# Side-chain substitutions in a minibinder against a DUF4166 protein

The target was a DUF4166 domain-containing protein from Actinomycetes.

Target sequence: MTYTVLSLRRAWSGLVPPAPEEVVGDLRASFVAPLRTVAPRGLGLIGLPRWYGKRFRREGASVTGVNLLRSPGHSTGGSTGELVETLPMQVQLGVSLADDLPALVVTYPKESPRPWPWVRDELRVLPDGTILGMTFVDLPGLRRTGGTPFLLTRT

Starting minibinder: DDELYEIFKGFSPETLAFIAEQLFSVVEDEDESDELAEKLKKFLDDVLKGSPDPEKNVKELVEIAKEIQ

The predicted pose of the binder on its target:
Amino acid sequence: MTYTVLSLRRAWSGLVPPAPEEVVGDLRASFVAPLRTVAPRGLGLIGLPRWYGKRFRREGASVTGVNLLRSPGHSTGGSTGELVETLPMQVQLGVSLADDLPALVVTYPKESPRPWPWVRDELRVLPDGTILGMTFVDLPGLRRTGGTPFLLTRT
Amino acid sequence: DDELYEIFKGFSPETLAFIAEQLFSVVEDEDESDELAEKLKKFLDDVLKGSPDPEKNVKELVEIAKEIQ
Repeated sequence: MTYTVLSLRRAWSGLVPPAPEEVVGDLRASFVAPLRTVAPRGLGLIGLPRWYGKRFRREGASVTGVNLLRSPGHSTGGSTGELVETLPMQVQLGVSLADDLPALVVTYPKESPRPWPWVRDELRVLPDGTILGMTFVDLPGLRRTGGTPFLLTRT
Repeated sequence: DDELYEIFKGFSPETLAFIAEQLFSVVEDEDESDELAEKLKKFLDDVLKGSPDPEKNVKELVEIAKEIQ
């Protein structure tokens, strides 16, 4: 199945969130065209250079997470060999900004570097098991413009 | 001035560029995307090469965001 920005946005309201437990582990991020060339630059500008993906952990009855970066200039062979944890995440079930239906919501603590306190990811599951994420800027006038898609897969 | 302008006024050029790239992903889906996409590309070029007028850049990005809504 070939994913595009448009097809992912059209699919969004028909998808359901993963249970928090279902995302535990390391998830590798990818983008669809044309975002593949643009989105990594944007993330690098705000503190996620060489963004690999997300790592989720069970903490008691809840799940938390961090973002993962690839190490610069490292000679290791695997995509997961030298990952650096950064930018702690809060994880909870919530309601999507796009359609008011359930989503697994990722937010950042208020003490995070700007603009991260206003960045919100929402997660749902595609038919093939891939996790579809939508990134929103949670500010007046922006939170309703639709999300920017990214994909998460298990490694 | 409106609330969005005051918030954007406090953001770094890097943050404004990130927001512009998020808005670019939105305009890819609309019939008017060529005009708005060109405005966003020019905004990004100006900001990343060194902003000649930070206040103008903030106002322009706010107007683009409102136009998309």

Nothing here rests on binding measurements; every structure and outcome is a prediction.

## Step 1: V to Q at position 26

Substituting V to Q at position 26, in the binder's second helix, left predicted binding about the same. Glutamine preserved valine's packing against target T145 and hydrogen-bonded to the backbone of target G146, while binder D29 bonded to the backbone of target L6. These additions brought no evident benefit, and the starting design remained the running best.

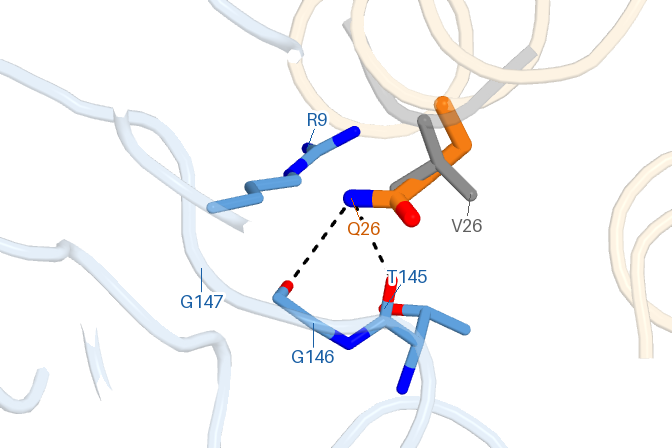
V to Q at position 26, with the old side chain gray, the new one orange, and target R9, T145, G146 and G147 blue. The close-ups each come from a single predicted structure, whose polar contacts are dashed; a bond that most other predictions lack is treated as absent in the text.

## Step 2: E to N at position 28, Q to P at position 69

The ranking was essentially unchanged by E to N at position 28 with Q to P at position 69. Binder E28, in the second helix, had grazed target P34, and the terminal Q69 had rested on target G141. Neither replacement held a lasting contact, suggesting that the originals contributed little. Neither was kept.

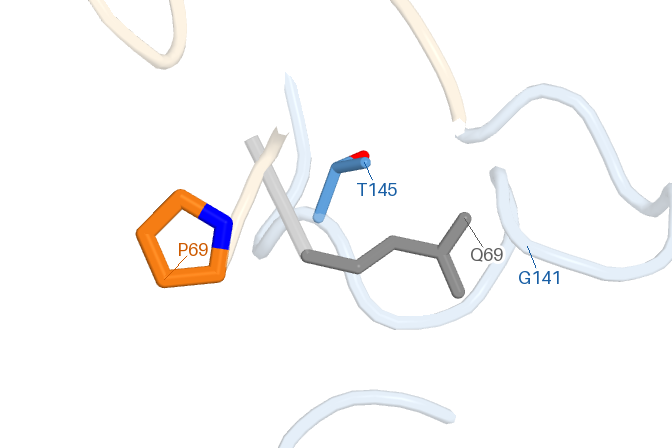
Q to P at position 69, near target G141 and T145.

## Step 3: Q to N at position 69

Predicted affinity stayed about level with Q to N at position 69. The shorter amide still lay against target G141 and added a hydrogen bond to its backbone. At a chain end, such a bond may merely replace one to water. Glutamine stayed.

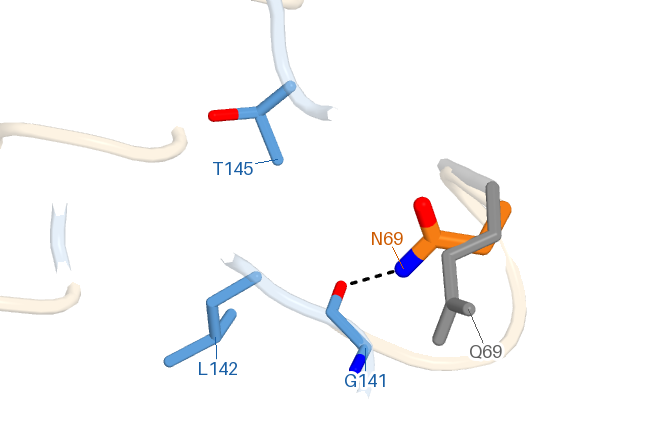
Q to N at position 69, beside target G141, L142 and T145.

## Step 4: E to N at position 21, V to T at position 26

A second-helix pair, E to N at position 21 and V to T at position 26, ranked alongside the running best and was set aside. Asparagine gave up glutamate's salt bridge to target R41, and its hydrogen bond went to the backbone of target V38 instead of G42. Threonine, shaped like valine, still met target T145. Binder F24 gained packing on target V38, while binder D29 lost its salt bridge to target R9; gains and losses may have cancelled.

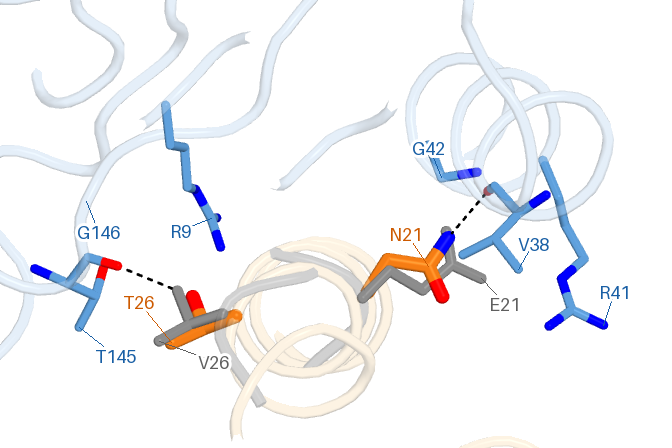
E to N at position 21 and V to T at position 26, with target V38, R41, G42 and T145.

## Step 5: E to R at position 3

Reversing a first-helix charge, E to R at position 3, made no appreciable difference to predicted binding. Glutamate had only brushed target P140, and arginine found no stable partner, so charge probably mattered little here. Glutamate was retained.

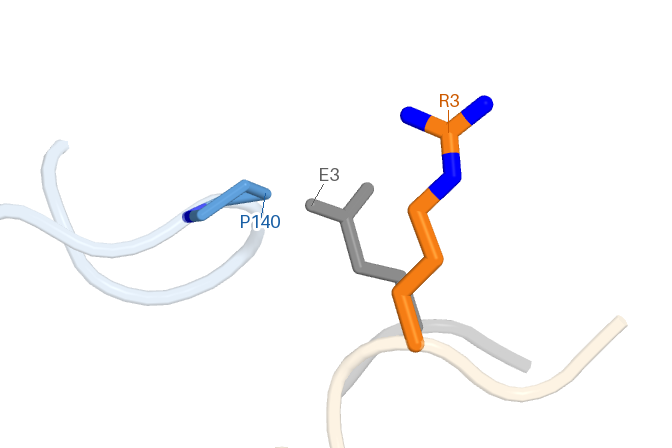
E to R at position 3, near target P140.

## Step 6: Q to H at position 22

With Q to H at position 22, in the second helix, the design ranked higher and became the running best. Histidine kept glutamine's packing on target V137 and hydrogen bond to T148, adding contact with target G147 and a bond to the G146 backbone. A flat, polar ring plausibly suited this loop, whose glycines leave the backbone accessible.

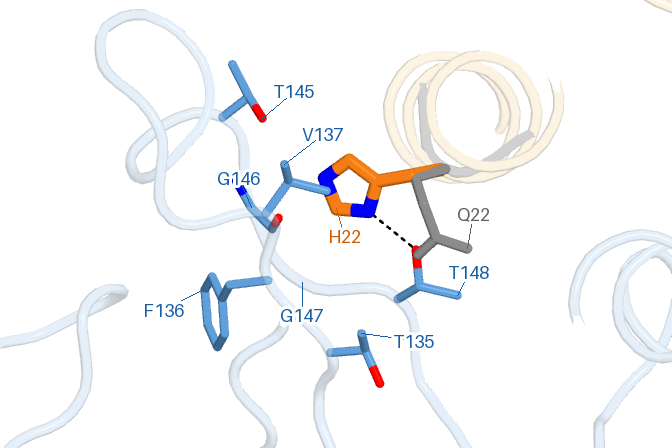
Q to H at position 22, among target V137, G146, G147 and T148.

## Step 7: D to E at position 29, Q to N at position 69

Predicted binding was weaker after D to E at position 29 and Q to N at position 69, and both were dropped. In the loop after the second helix, aspartate had formed a salt bridge with target R9; the longer glutamate touched target V5 and R9 without it. Asparagine again bonded to the target G141 backbone. Since that substitution had earlier been neutral, the lost bridge was the likelier cause.

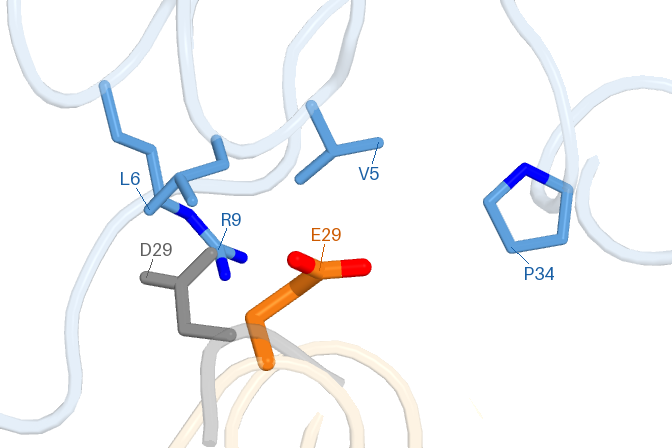
D to E at position 29, with target V5, L6, R9 and P34.

## Step 8: F to I at position 8, E to Y at position 21

Together, F to I at position 8 and E to Y at position 21 outperformed the running best in silico and were carried forward. First-helix position 8 lost its contact with target L142. Tyrosine exchanged glutamate's bond to the target G42 backbone for packing on target L35, A39 and T148. Binder F18, I19 and L23 gained packing too, although binder S25 and D29 lost polar links to target R9. Greater nonpolar burial may have outweighed the losses, but neither substitution was tested alone.

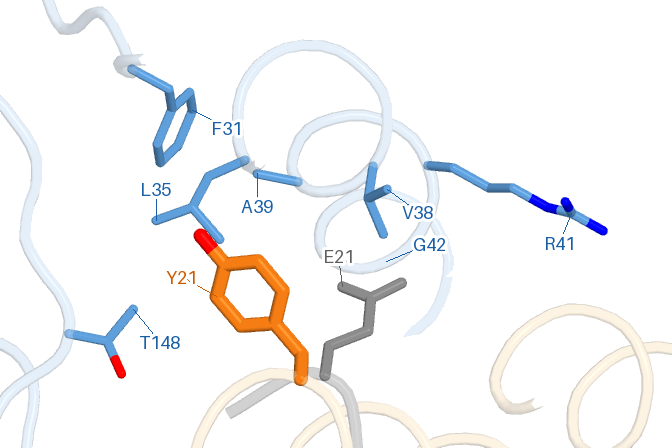
E to Y at position 21, among target L35, A39, G42 and T148.

## Step 9: Y to M at position 21, H to Q at position 22

Combining Y to M at position 21 with H to Q at position 22 lowered predicted affinity, so both rings stayed. Methionine left tyrosine's partners for target V38 and L45. Glutamine kept target V137 and T148 and bonded to the T135 backbone, but lost histidine's contacts with target T145, G146 and G147. Undoing step 6 probably contributed; methionine's share was unclear.

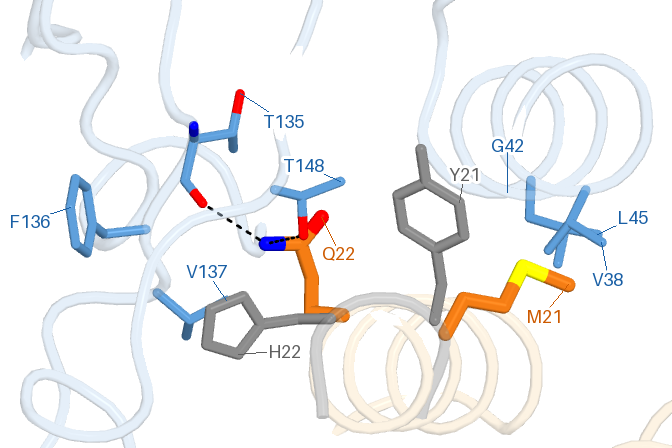
Y to M at position 21 and H to Q at position 22, with target V38, L45, V137 and T148.

## Step 10: L to I at position 4, Y to D at position 21

The design carrying L to I at position 4 and Y to D at position 21 ranked lower and was discarded. First-helix position 4 still touched target L142. Aspartate formed a salt bridge with target R41 and bonded to the G42 backbone, but surrendered tyrosine's packing on target L35, A39 and T148. Charge pairing apparently did not replace the ring, though isoleucine may also have cost something.

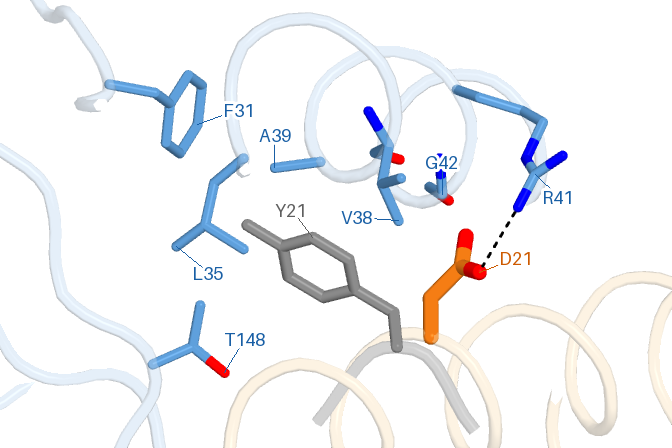
Y to D at position 21, with target L35, V38, R41 and G42.

## Step 11: F to Y at position 11, E to Q at position 14

Predicted binding was far weaker with F to Y at position 11 and E to Q at position 14, and neither was adopted. Position 11, in the loop before the second helix, still met target W118 and L139; position 14, within that helix, still met target L45. Binder H22, V26 and L44 lost some packing, but the contacts did not explain so large a decline. A buried hydroxyl or the missing charge might have been responsible.

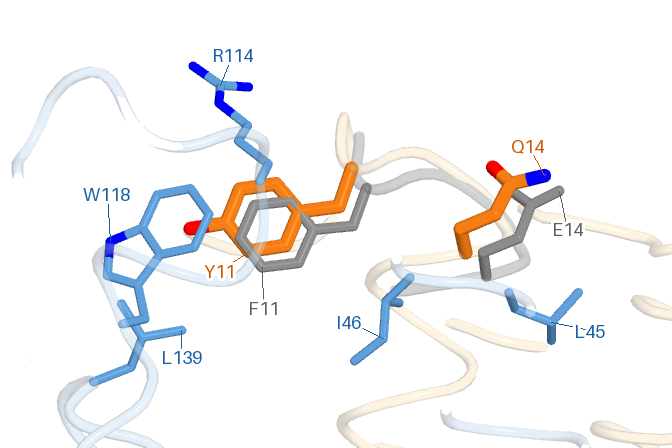
F to Y at position 11 and E to Q at position 14, with target L45, W118 and L139.

## Step 12: Y to F at position 5, E to R at position 30

Y to F at position 5 with E to R at position 30 gave higher predicted affinity and a new running best. First-helix position 5 had no persistent target contact before or after. At loop position 30, arginine hydrogen-bonded to the target T145 backbone, whereas glutamate had lacked a steady partner.

The binder also shifted, bringing its L4, I7 and F11 against target L139, W118 and R114, respectively, while its F11 left target L139 and its I19 left target L142. The gain could have come from either substitution, through the new bond or the new seating.

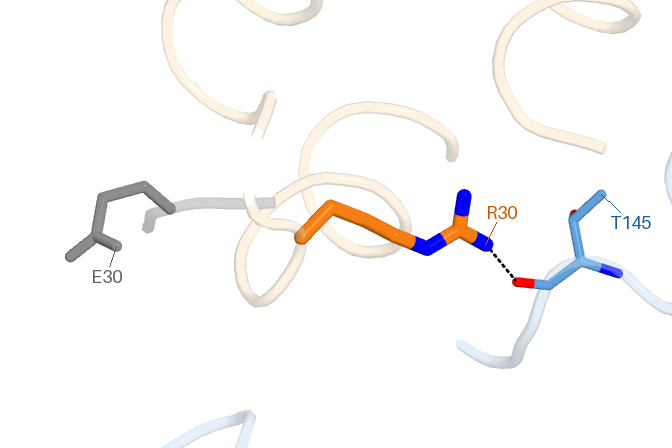
E to R at position 30 beside target T145, with the old binder overlaid on the new pose.

## Step 13: Y to I at position 21, V to Q at position 26

The pairing of Y to I at position 21 and V to Q at position 26 underperformed in silico and was dropped. In the shifted pose, tyrosine had spanned target V38, R41, G42 and L45; isoleucine reached only V38. Glutamine added a hydrogen bond to target R9, while binder I7 left target W118. Either substitution could have caused the decline.

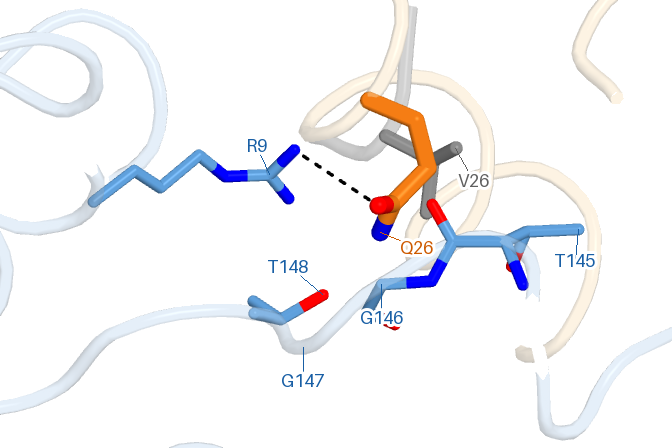
V to Q at position 26, near target R9, T145 and G146.

## Step 14: D to M at position 1, V to Q at position 26

With D to M at position 1 and V to Q at position 26, the design ranked far lower, and the running best stood. Neither N-terminal residue engaged the target steadily. Glutamine bonded to target T148 and the G147 backbone, but the pose moved, separating binder E3, L4 and I7 from target P140, L139 and W118, respectively. That loosening may have outweighed the new bonds.

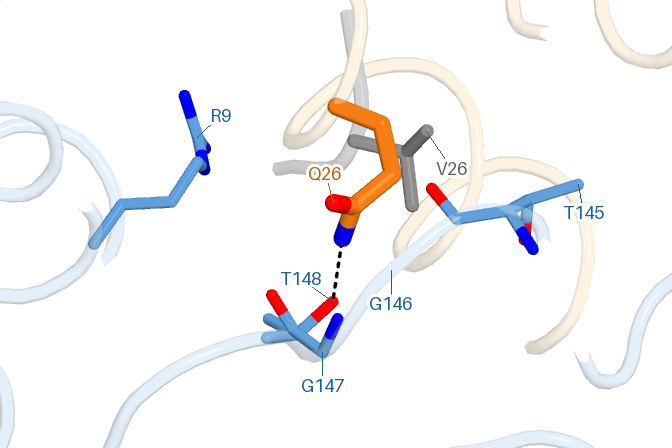
V to Q at position 26, near target T145, G147 and T148.

## Step 15: I to L at position 19, V to Q at position 26

Predicted affinity was lower for I to L at position 19 with V to Q at position 26, so neither was kept. Second-helix isoleucine had only skimmed target L139 and L142; leucine settled on target V137 and L142. Glutamine bonded to target R9, T148 and the G146 backbone, yet binder I7 again lost target W118, and binder F18 lost target V119.

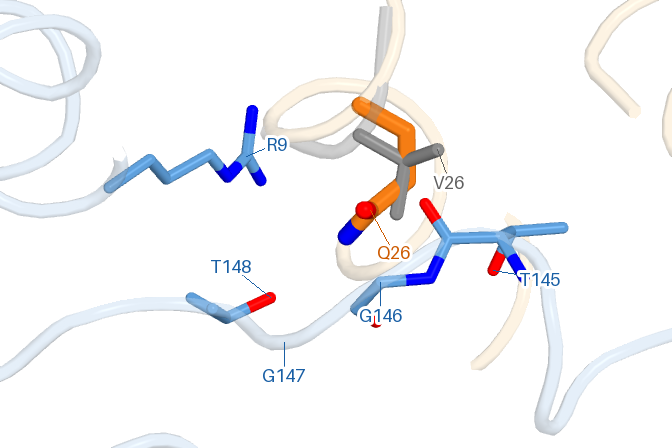
V to Q at position 26, with target R9, G146 and T148.

## Step 16: V to Q at position 26

Alone, V to Q at position 26 made predicted binding far weaker, and valine stayed. Glutamine retained target T145 and bonded to target R9, T148 and the G147 backbone, but the packing that binder L4, I7 and F11 had gained in step 12 disappeared. Because the same substitution was neutral in step 1, its cost depended on context. The longer polar side chain plausibly drew the binder out of a seating acquired since then.

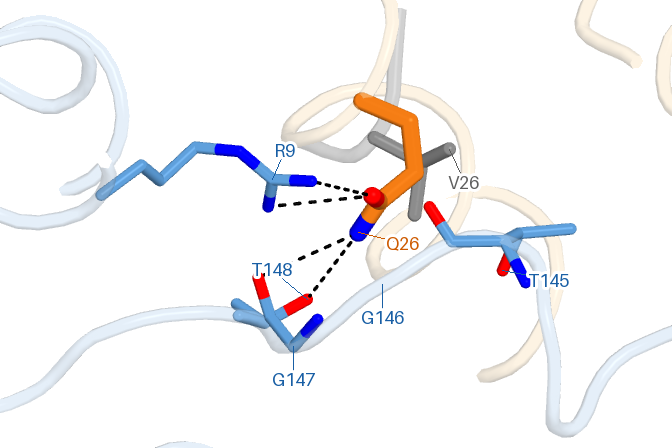
V to Q at position 26, with target R9, T145, G147 and T148.

## Step 17: I to L at position 19, A to V at position 65

I to L at position 19 and A to V at position 65 left the ranking about level and were not adopted. Leucine met target V137, and fourth-helix valine covered target G141 and L142, where alanine had scarcely reached L142. Binder L4 lost target L142 and binder F18 lost target V119, perhaps offsetting these gains.

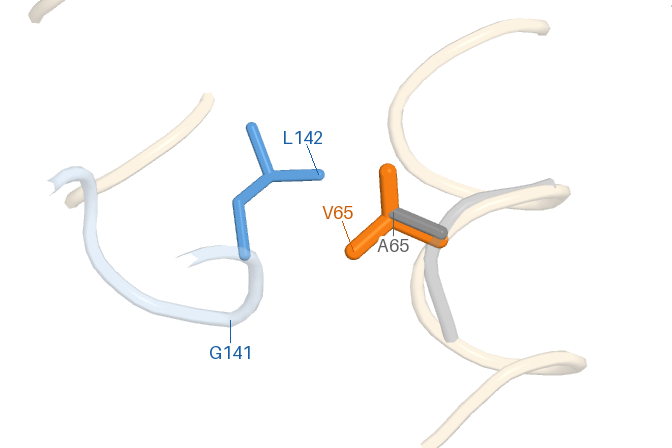
A to V at position 65, beside target G141 and L142.

## The final design

The overall best came from step 12. It ranked far higher than the start and had a confidently predicted interface. It carried Y to F at position 5, F to I at position 8, E to Y at position 21, Q to H at position 22 and E to R at position 30.

Final sequence: DDELFEIIKGFSPETLAFIAYHLFSVVEDRDESDELAEKLKKFLDDVLKGSPDPEKNVKELVEIAKEIQ

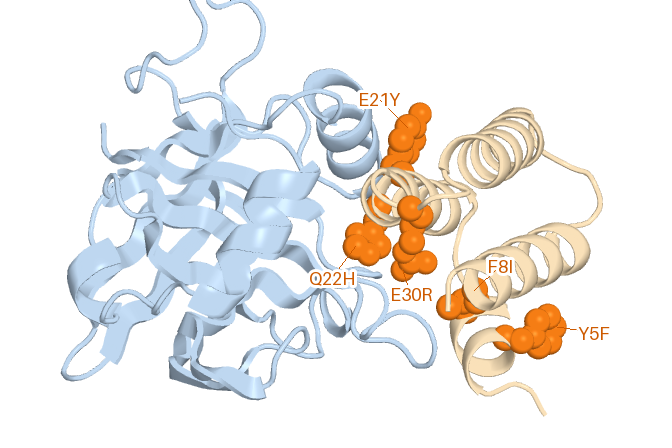
The final complex, with the target pale blue, the binder pale orange and side chains differing from the start as orange spheres.

## What the predictions favored

The binder's second helix carried the center of the modelled interface. The clearest preference was histidine at position 22, a polar ring that packed against target V137 and G147 while bonding to T148. Position 21 appeared to favor a large aromatic over target V38, R41, G42 and L45, although it was never varied alone. Binder F18, never substituted, covered target I46, P115 and V119.

On one side, the favored pose placed nonpolar binder L4, I7 and F11 across target R114, W118, L139 and L142. On the other, binder S25 and D29 made polar links to target R9, while the compact V26 and long R30 of the binder met target T145.

The predictions argued against glutamine at position 26 in this pose. Less certainly, since the evidence came from paired substitutions, they disfavored replacing tyrosine at position 21 with smaller residues, lengthening aspartate at position 29, and combining tyrosine at position 11 with glutamine at position 14. Extra hydrogen bonds did not reliably strengthen predicted binding, particularly when packing elsewhere gave way.